# Designing a minibinder for a Xanthomonas DUF6869 protein

The target, a DUF6869 domain-containing protein from Xanthomonas: MQGLSKRCLVLGNASTAKRSKTKMTMNMTPNDDLALASAWIELQHIPVETSNYDTLASAAVNLNNLCLTDEDRAWNLVKAVFESSSDEWVIENLGAGPVESLLDFHPSVTIKKIERYVAERPDFKKVLAHVWTSRLSTEHQQALSKSMR

The starting binder, 94 residues long: MSRIVRIFEKDFPEDIIKEFAEELGLSAEEVVELLKEFAEDVDKGEPPNGAIIKELAKKFVKEKGLDKDSLYYLFKSFINWVLEQLQKEIEEKQ

A model of the two together, with the target as the first chain:
């Protein structure tokens, strides 16, 4: 079902996500990542009733699922999005969407990835400004705060 | 305009409803009504993304006095489920 909340994990999201990994792995290449990132960027501006929504809809579902099932791939997609767009709405939704989801599901690993990327690309802090951290443990909030400054 | 409401009416998982009802201090019926109100707000032409979900969660916190984190994650879970159902429908038509 939904894999972005702790409640969805209890409902068997891990089981569904693990089986989806085989499907995703077979279809995922670096060029597919760029296409998915581009579709995800466009999708941030599109209500579900828009006539072209259906052609892009898989980008939202695939990235959300990858945040749970393949955090390395999802992180690479986050970087691809950030490096492909300077649009402030995209930046806000990158933080409020997949970055927040990665922190929810894989906090320790994601915090380390964020630290390394911010050291390389300080502008990524713009994305972090839109992440709600209140559900992270105090330890993880403190670890992440170094990158948010 | 009614895609999200139509999908909701199918079978949003009862176990998720009950879990968040306990967290929010509401009945299951009250959570269903809350999700219907939320779905109608998103259907007013807003993209179903994290920023919009947060904006609407803040509105509902202000109007109903419910726990912000529980509402936010309920709404995230709901939208993710809706989007998965829409993707399944799209795939069935292709």
């Amino acid at each position: 079902m939904q894999g972005l909340s702790k409640r969805c994990l209890v409902l068997g999201n891990a089981s569904t996500a693990k089986r989806s990994k085989t499907k995703m792995t077979m279809n995922m290449t670096p060029n597919d990542d760029l296409a998915l990132a581009s579709a995800w960027i466009e999708l941030q501006h599109i209500p579900v009733e828009t006539s072209n929504y259906d052609t892009l809809a898989s980008a939202a579902v695939n990235l959300n699922n990858l945040c749970l099932t393949d955090e390395d791939r999802a992180w690479n997609l986050v970087k691809a999005v950030f490096e492909s767009s300077s649009d402030e709405w995209v930046i806000e939704n990158l933080g409020a969407g997949p970055v927040e989801s990665l922190l929810d599901f894989h906090p320790s690993v994601t915090i380390k990835k964020i630290e390394r990327y911010v050291a390389e690309r300080p502008d990524f802090k713009k994305v972090l400004a839109h992440v709600w951290t209140s559900r992270l443990s105090t330890e993880h909030q403190q670890a992440l705060s170094k990158s948010m400054r | 305009m009614s895609r999200i409401v139509r999908i909701f009416e199918k079978d949003f998982p009862e176990d998720i409803i009950k879990e968040f009802a306990e967290e929010l201090g509401l009945s299951a019926e009250e959570v269903v009504e809350l999700l219907k109100e939320f779905a109608e707000d998103v259907d007013k032409g807003e993209p179903p993304n994290g920023a919009i979900i947060k904006e609407l969660a803040k509105k509902f916190v202000k109007e109903k006095g419910l726990d912000k984190d529980s509402l936010y994650y309920l709404f995230k879970s709901f939208i993710n489920w809706v989007l998965e159902q829409l993707q399944k429908e799209i795939e069935e038509k292709q």

The site is mostly helical. The binder's helix 1 and the loop before helix 4 meet the target's Q44–E49 stretch. Helix 4 lies against target W89, N93 and W132, while helix 5 reaches from target R135, D104 and E100 to S58 and D54. All structures and binding effects here are computed estimates, not measurements.

Mutations always refer to the binder. Each candidate is built from and compared with the current lead, initially the starting design.

## Helix 5 and the loop before helix 4

Is Y72V expected to increase affinity for the target? No, little change is expected. The helix 5 tyrosine hydrogen-bonds to target E100 and the A96 backbone, whereas valine keeps only the contact with W132. The binder shifts, and its K76 takes over the bond to A96, which may compensate. The lead stays.

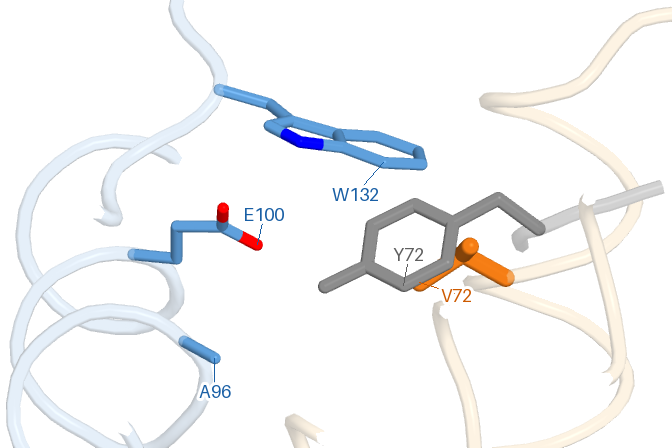
Y72V beside target A96, E100 and W132, with the old side chain gray, the new one orange and target residues blue. Throughout, dashed lines are the polar contacts of just the one model drawn; some don't hold up in repeat predictions, and the text doesn't count them.

Is predicted binding worse or better with L86I? Better. Leucine at this helix 5 position rests on target V48, and isoleucine reaches Y53 as well. Branching nearer the backbone seems to suit this hydrophobic patch. The candidate becomes the current lead.

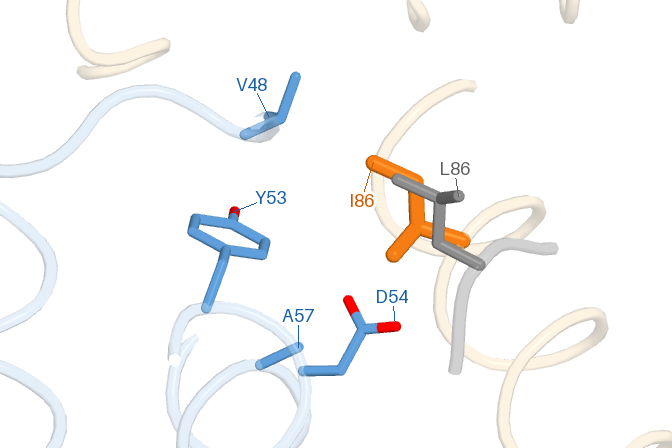
L86I with target V48, Y53, D54 and A57.

Would the model class P47G as affinity-enhancing, affinity-reducing or neutral? Affinity-reducing. The binder's loop proline nestles against target Q44, H45 and I46, while glycine only grazes that stretch. Binder G50 also loses its backbone hydrogen bond to target N93. Removing the ring probably costs both packing and rigidity, and proline stays.

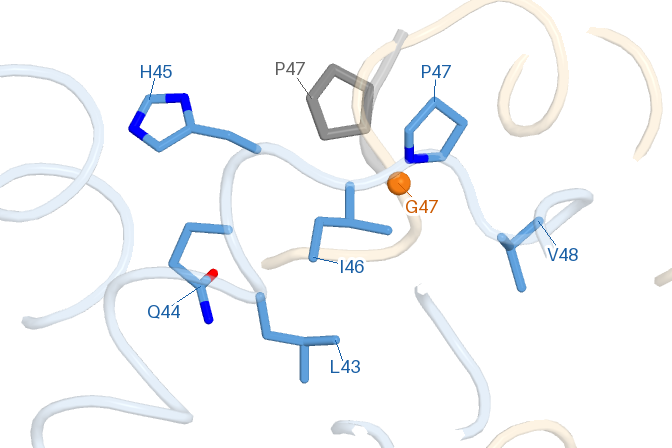
P47G beside target residues L43 through V48.

## Helix 4 and helix 5

Should A51M with E84F raise the predicted affinity? No, it stays about level. In helix 4, methionine keeps alanine's contacts with target W89, E92 and N93 and extends to A96 and H130. In helix 5, phenylalanine meets target G12, where glutamate only brushed V61. The added contact brings no clear benefit, and neither mutation is kept.

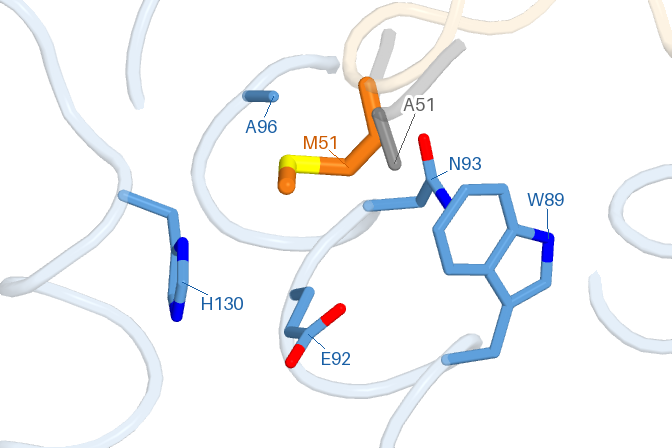
A51M with target W89, E92, N93, A96 and H130.

Is modelled binding worse or better when A51M is paired with W81F? Neither. Methionine makes the same contacts again, and F81 in helix 5 finds target L11, where tryptophan had no lasting partner. Meanwhile, binder R3 loses its hydrogen bond to target V48, so gains and losses may cancel. The lead is unchanged.

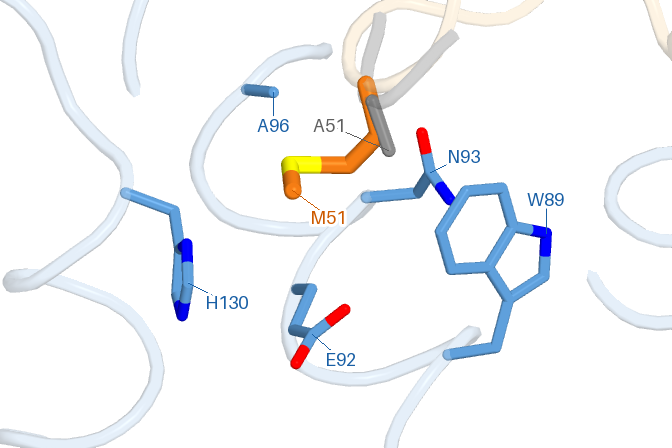
A51M, here paired with W81F, among target W89, E92, N93, A96 and H130.

How does I52M with S77G classify for predicted affinity? As affinity-reducing. Isoleucine in helix 4 sits against target W89, which methionine hardly reaches. Position 77 only skims the target with either residue, but glycine tends to destabilize helices and could weaken helix 5. Either mutation might be responsible, and both are dropped.

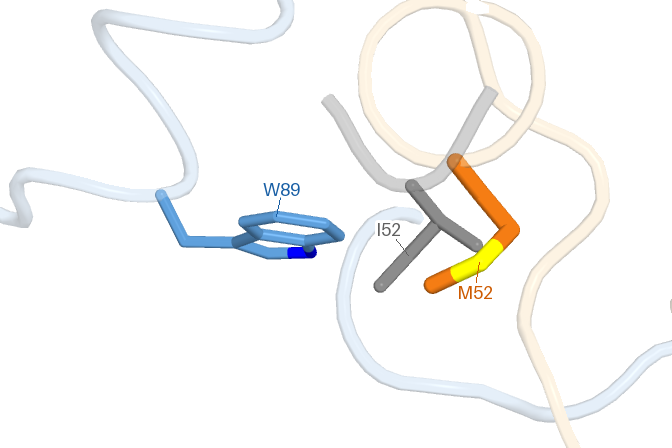
I52M next to target W89.

Are I90F and K93R together expected to increase affinity? Yes, an increase is expected. Near the end of helix 5, isoleucine contacts target D54, and the larger phenylalanine covers T55 too. Arginine forms a salt bridge with D54, where lysine made no consistent contact. Binder P48 and L83 also settle against target Y53. Packing and charge pairing could both contribute, and the pair enters the current lead.

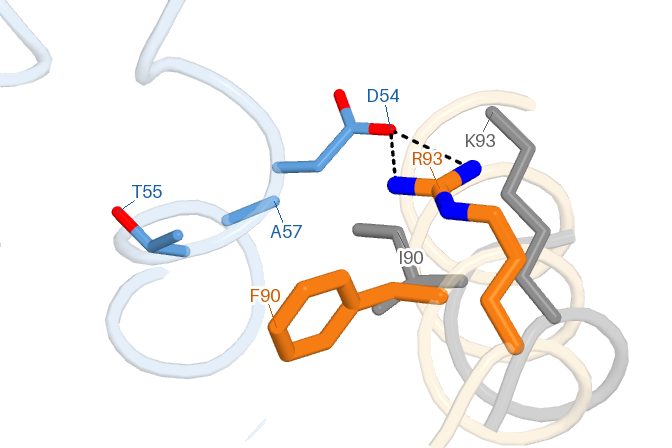
I90F and K93R with target D54, T55 and A57.

## The interface rim and helix 5

Is predicted binding worse or better with E46F? Neither. In the binder's loop, glutamate and phenylalanine both just brush target P47. The ring seems to have little to bury itself against, and it is not adopted.

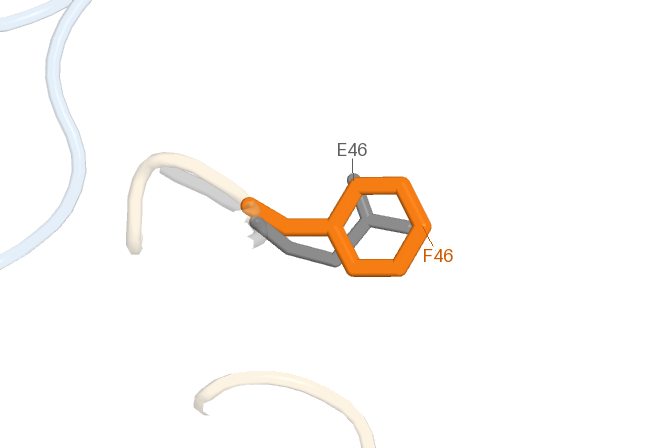
E46F, with no target residue near enough to draw.

Is E46Y predicted to be enhancing, reducing or neutral? Neutral. Tyrosine makes the same glancing contact with target P47, and its hydroxyl finds no partner on the target. This position appears too peripheral to matter much, so E46 remains.

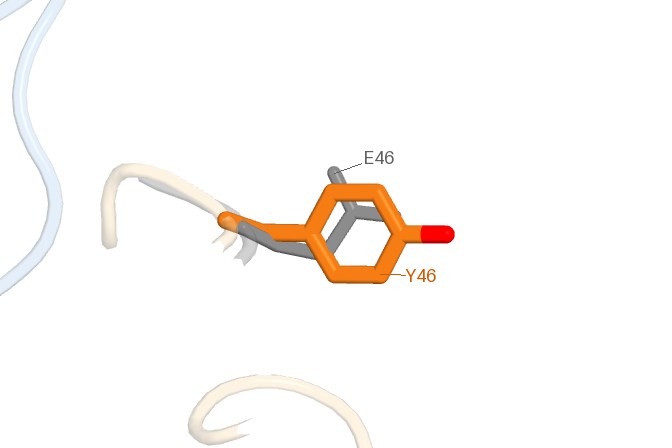
E46Y, with no target residue close enough to show.

Is Q87E expected to strengthen binding? No, a decrease is expected. Both side chains lie against target S58 and V61 from helix 5, so their contacts do not explain the result. Placing an unpaired charge against this uncharged patch is one possible cost. Glutamine stays.

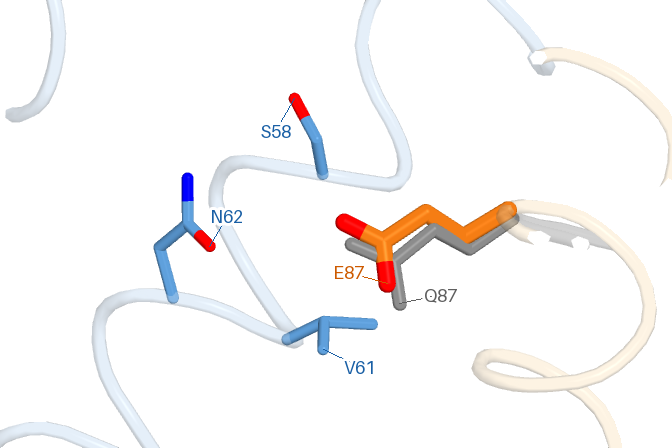
Q87E with target S58, V61 and N62.

Is modelled binding worse or better with L83I and F90I? Much worse. Position 83 leaves target Y53 for A60, while restoring isoleucine at 90 gives up target T55. Binder I86 also loses touch with target D54. This suggests that the packing along helix 5 matters, though the loss cannot be assigned to either mutation alone. Both are discarded.

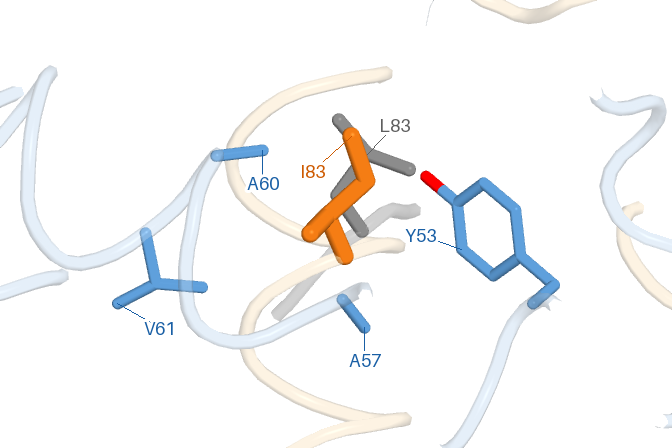
L83I with target Y53, A57, A60 and V61.

Does D15Q count as enhancing, reducing or neutral in the prediction? Neutral. Aspartate in helix 2 forms a salt bridge with target R7, and glutamine holds no stable contact. That bridge seems dispensable, perhaps because water competes well for charges at an interface's edge. The lead keeps D15.

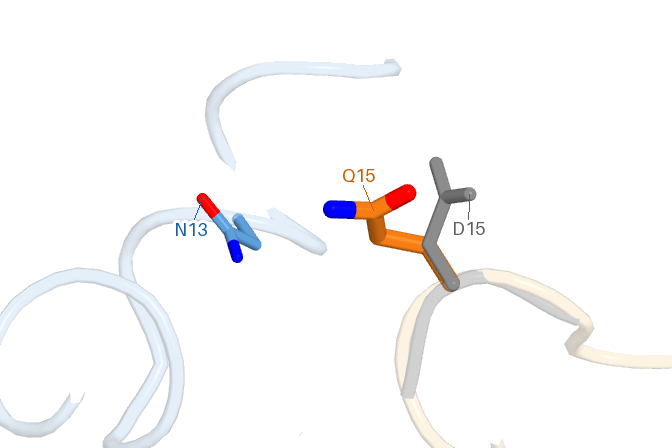
D15Q near target N13, with the old binder overlaid on the new pose.

## The loop and its neighbors

Is P47I expected to increase affinity? No, a large decrease is expected. Proline's snug fit against target Q44, H45 and I46 gives way to faint contacts with L43, I46 and W89. Binder R3 loses its hydrogen bond to target V48, and binder P48 comes off Y53. Since glycine also does poorly here, proline's shape and fixed backbone probably matter more than bulk. It stays.

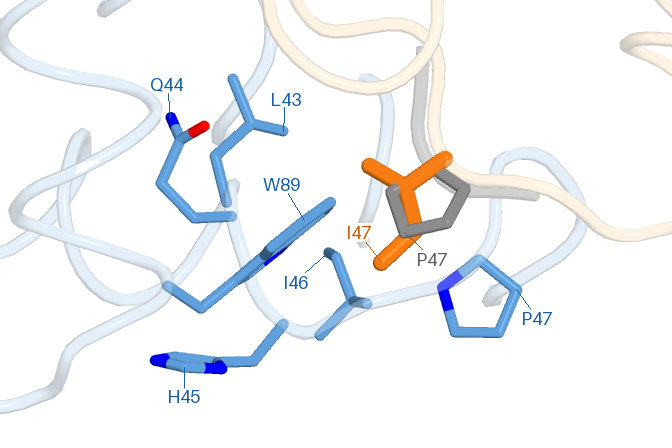
P47I beside target L43 through P47 and W89.

Is predicted binding worse or better with G50Y? Worse. At the start of helix 4, tyrosine preserves glycine's backbone bond to target N93 and adds contact with A96 and G97. However, binder Y73 and K76 lose their polar links to target D104, and binder E55 approaches the similarly charged target E92. The ring may wedge the surfaces out of alignment, and it is not kept.

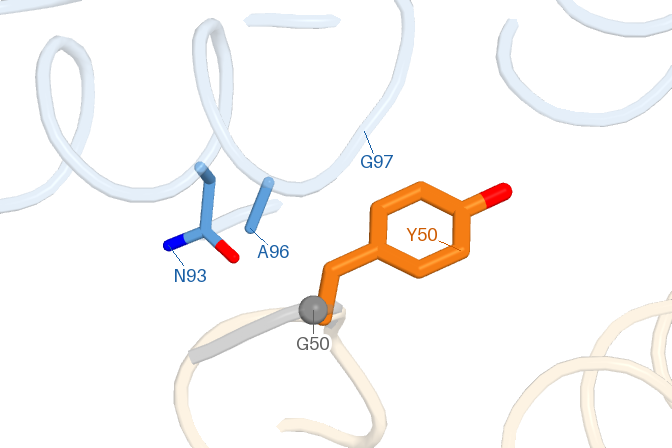
G50Y with target N93, A96 and G97.

Where does R3N with G45V fall: predicted to enhance affinity, reduce it or leave it alone? It reduces it sharply. Arginine in helix 1 hydrogen-bonds to the target's V48 backbone and pairs with D54, while the short, neutral asparagine merely rests on V48. Loop position 45 loses a faint contact with target P47. Losing arginine is the more visible cause, but valine could also strain the loop. Neither goes forward.

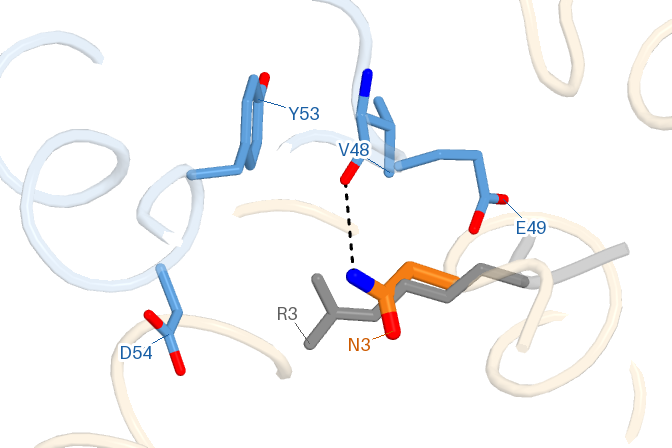
R3N with target V48, E49, Y53 and D54.

Is N49Q expected to improve affinity? No, a steep drop is expected. The loop asparagine hydrogen-bonds to the target's Q44 backbone and lies against N93. Glutamine, one carbon longer, bonds to target L43 instead and reaches W89. Binder G50 loses its bond to target N93, and P48 slips off Y53. The extra length apparently misplaces the loop, so asparagine stays.

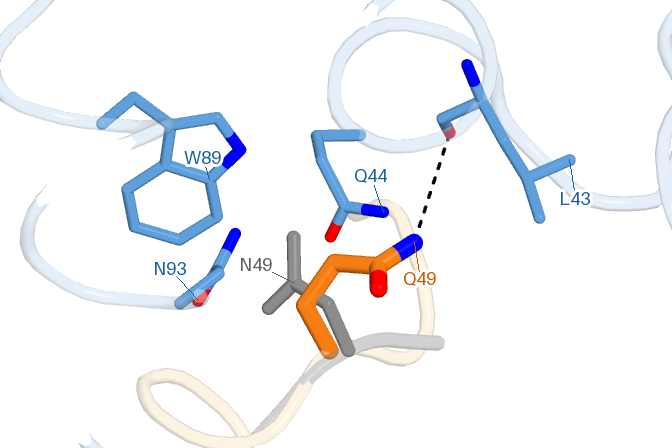
N49Q with target L43, Q44, W89 and N93.

## The middle of helix 5

Is modelled binding worse or better with W81F and E84P? Far worse. Position 81 has no persistent target contact before or after, and position 84 still touches target V61. Yet binder I86 loses both target V48 and Y53. Proline lacks the backbone hydrogen a helix needs and may distort helix 5. It is the likelier cause, since W81F appeared earlier in a neutral pair. Both are set aside.

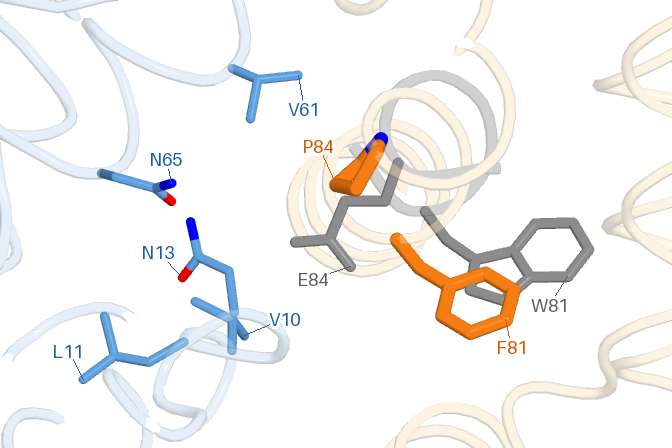
E84P and W81F near target V10, L11, N13, V61 and N65.

Is E84R predicted to be affinity-enhancing, affinity-reducing or neutral? Neutral. Arginine keeps glutamate's contact with target V61 and adds G12, without forming a salt bridge. Charge seems to matter little here, and the lead is unchanged.

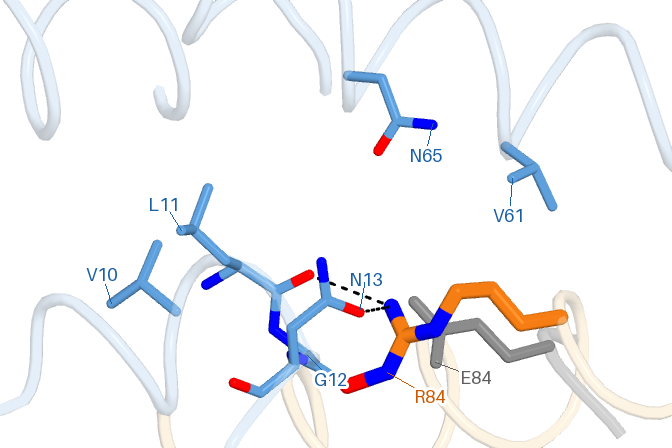
E84R among target V10 through N13, V61 and N65.

## What this target wants from a binder

The best design carries L86I, I90F and K93R. It is predicted to bind far better than the start, with a confidently modelled interface.

Its sequence: MSRIVRIFEKDFPEDIIKEFAEELGLSAEEVVELLKEFAEDVDKGEPPNGAIIKELAKKFVKEKGLDKDSLYYLFKSFINWVLEQIQKEFEERQ

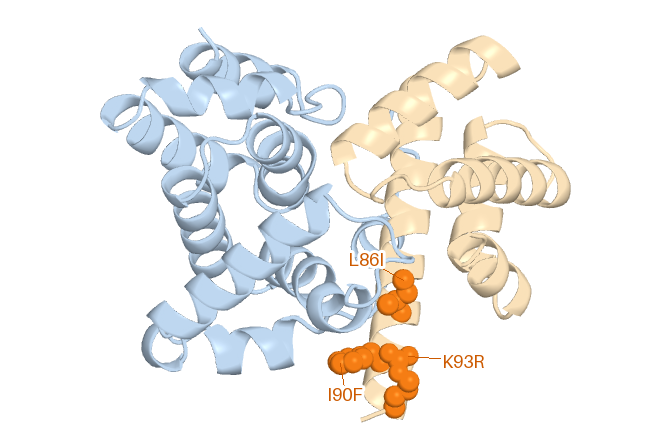
The whole final complex, with the target pale blue, the binder pale orange and the side chains that differ from the start as orange spheres.

The predictions favor close packing between helix 5 and the target's V48, Y53, D54 and T55. Isoleucine suits binder position 86, and phenylalanine at 90 with arginine at 93 works as a pair. Leucine at 83 and neutral glutamine at 87 are worth keeping.

They also favor a precisely shaped turn into helix 4: rigid proline at 47, a short amide at 49 and glycine at 50. Binder R3, with its reach and positive charge, and I52, against target W89, look valuable too, although each was changed only alongside another residue.

Binder positions 15, 46, 51, 72 and 84 can change with little predicted effect, so neither an extra contact nor a lost bond settles the outcome. The changes to avoid are bulk at 50, a longer side chain at 49, replacing P47, a negative charge at 87 and, probably, proline or glycine substitutions within helix 5.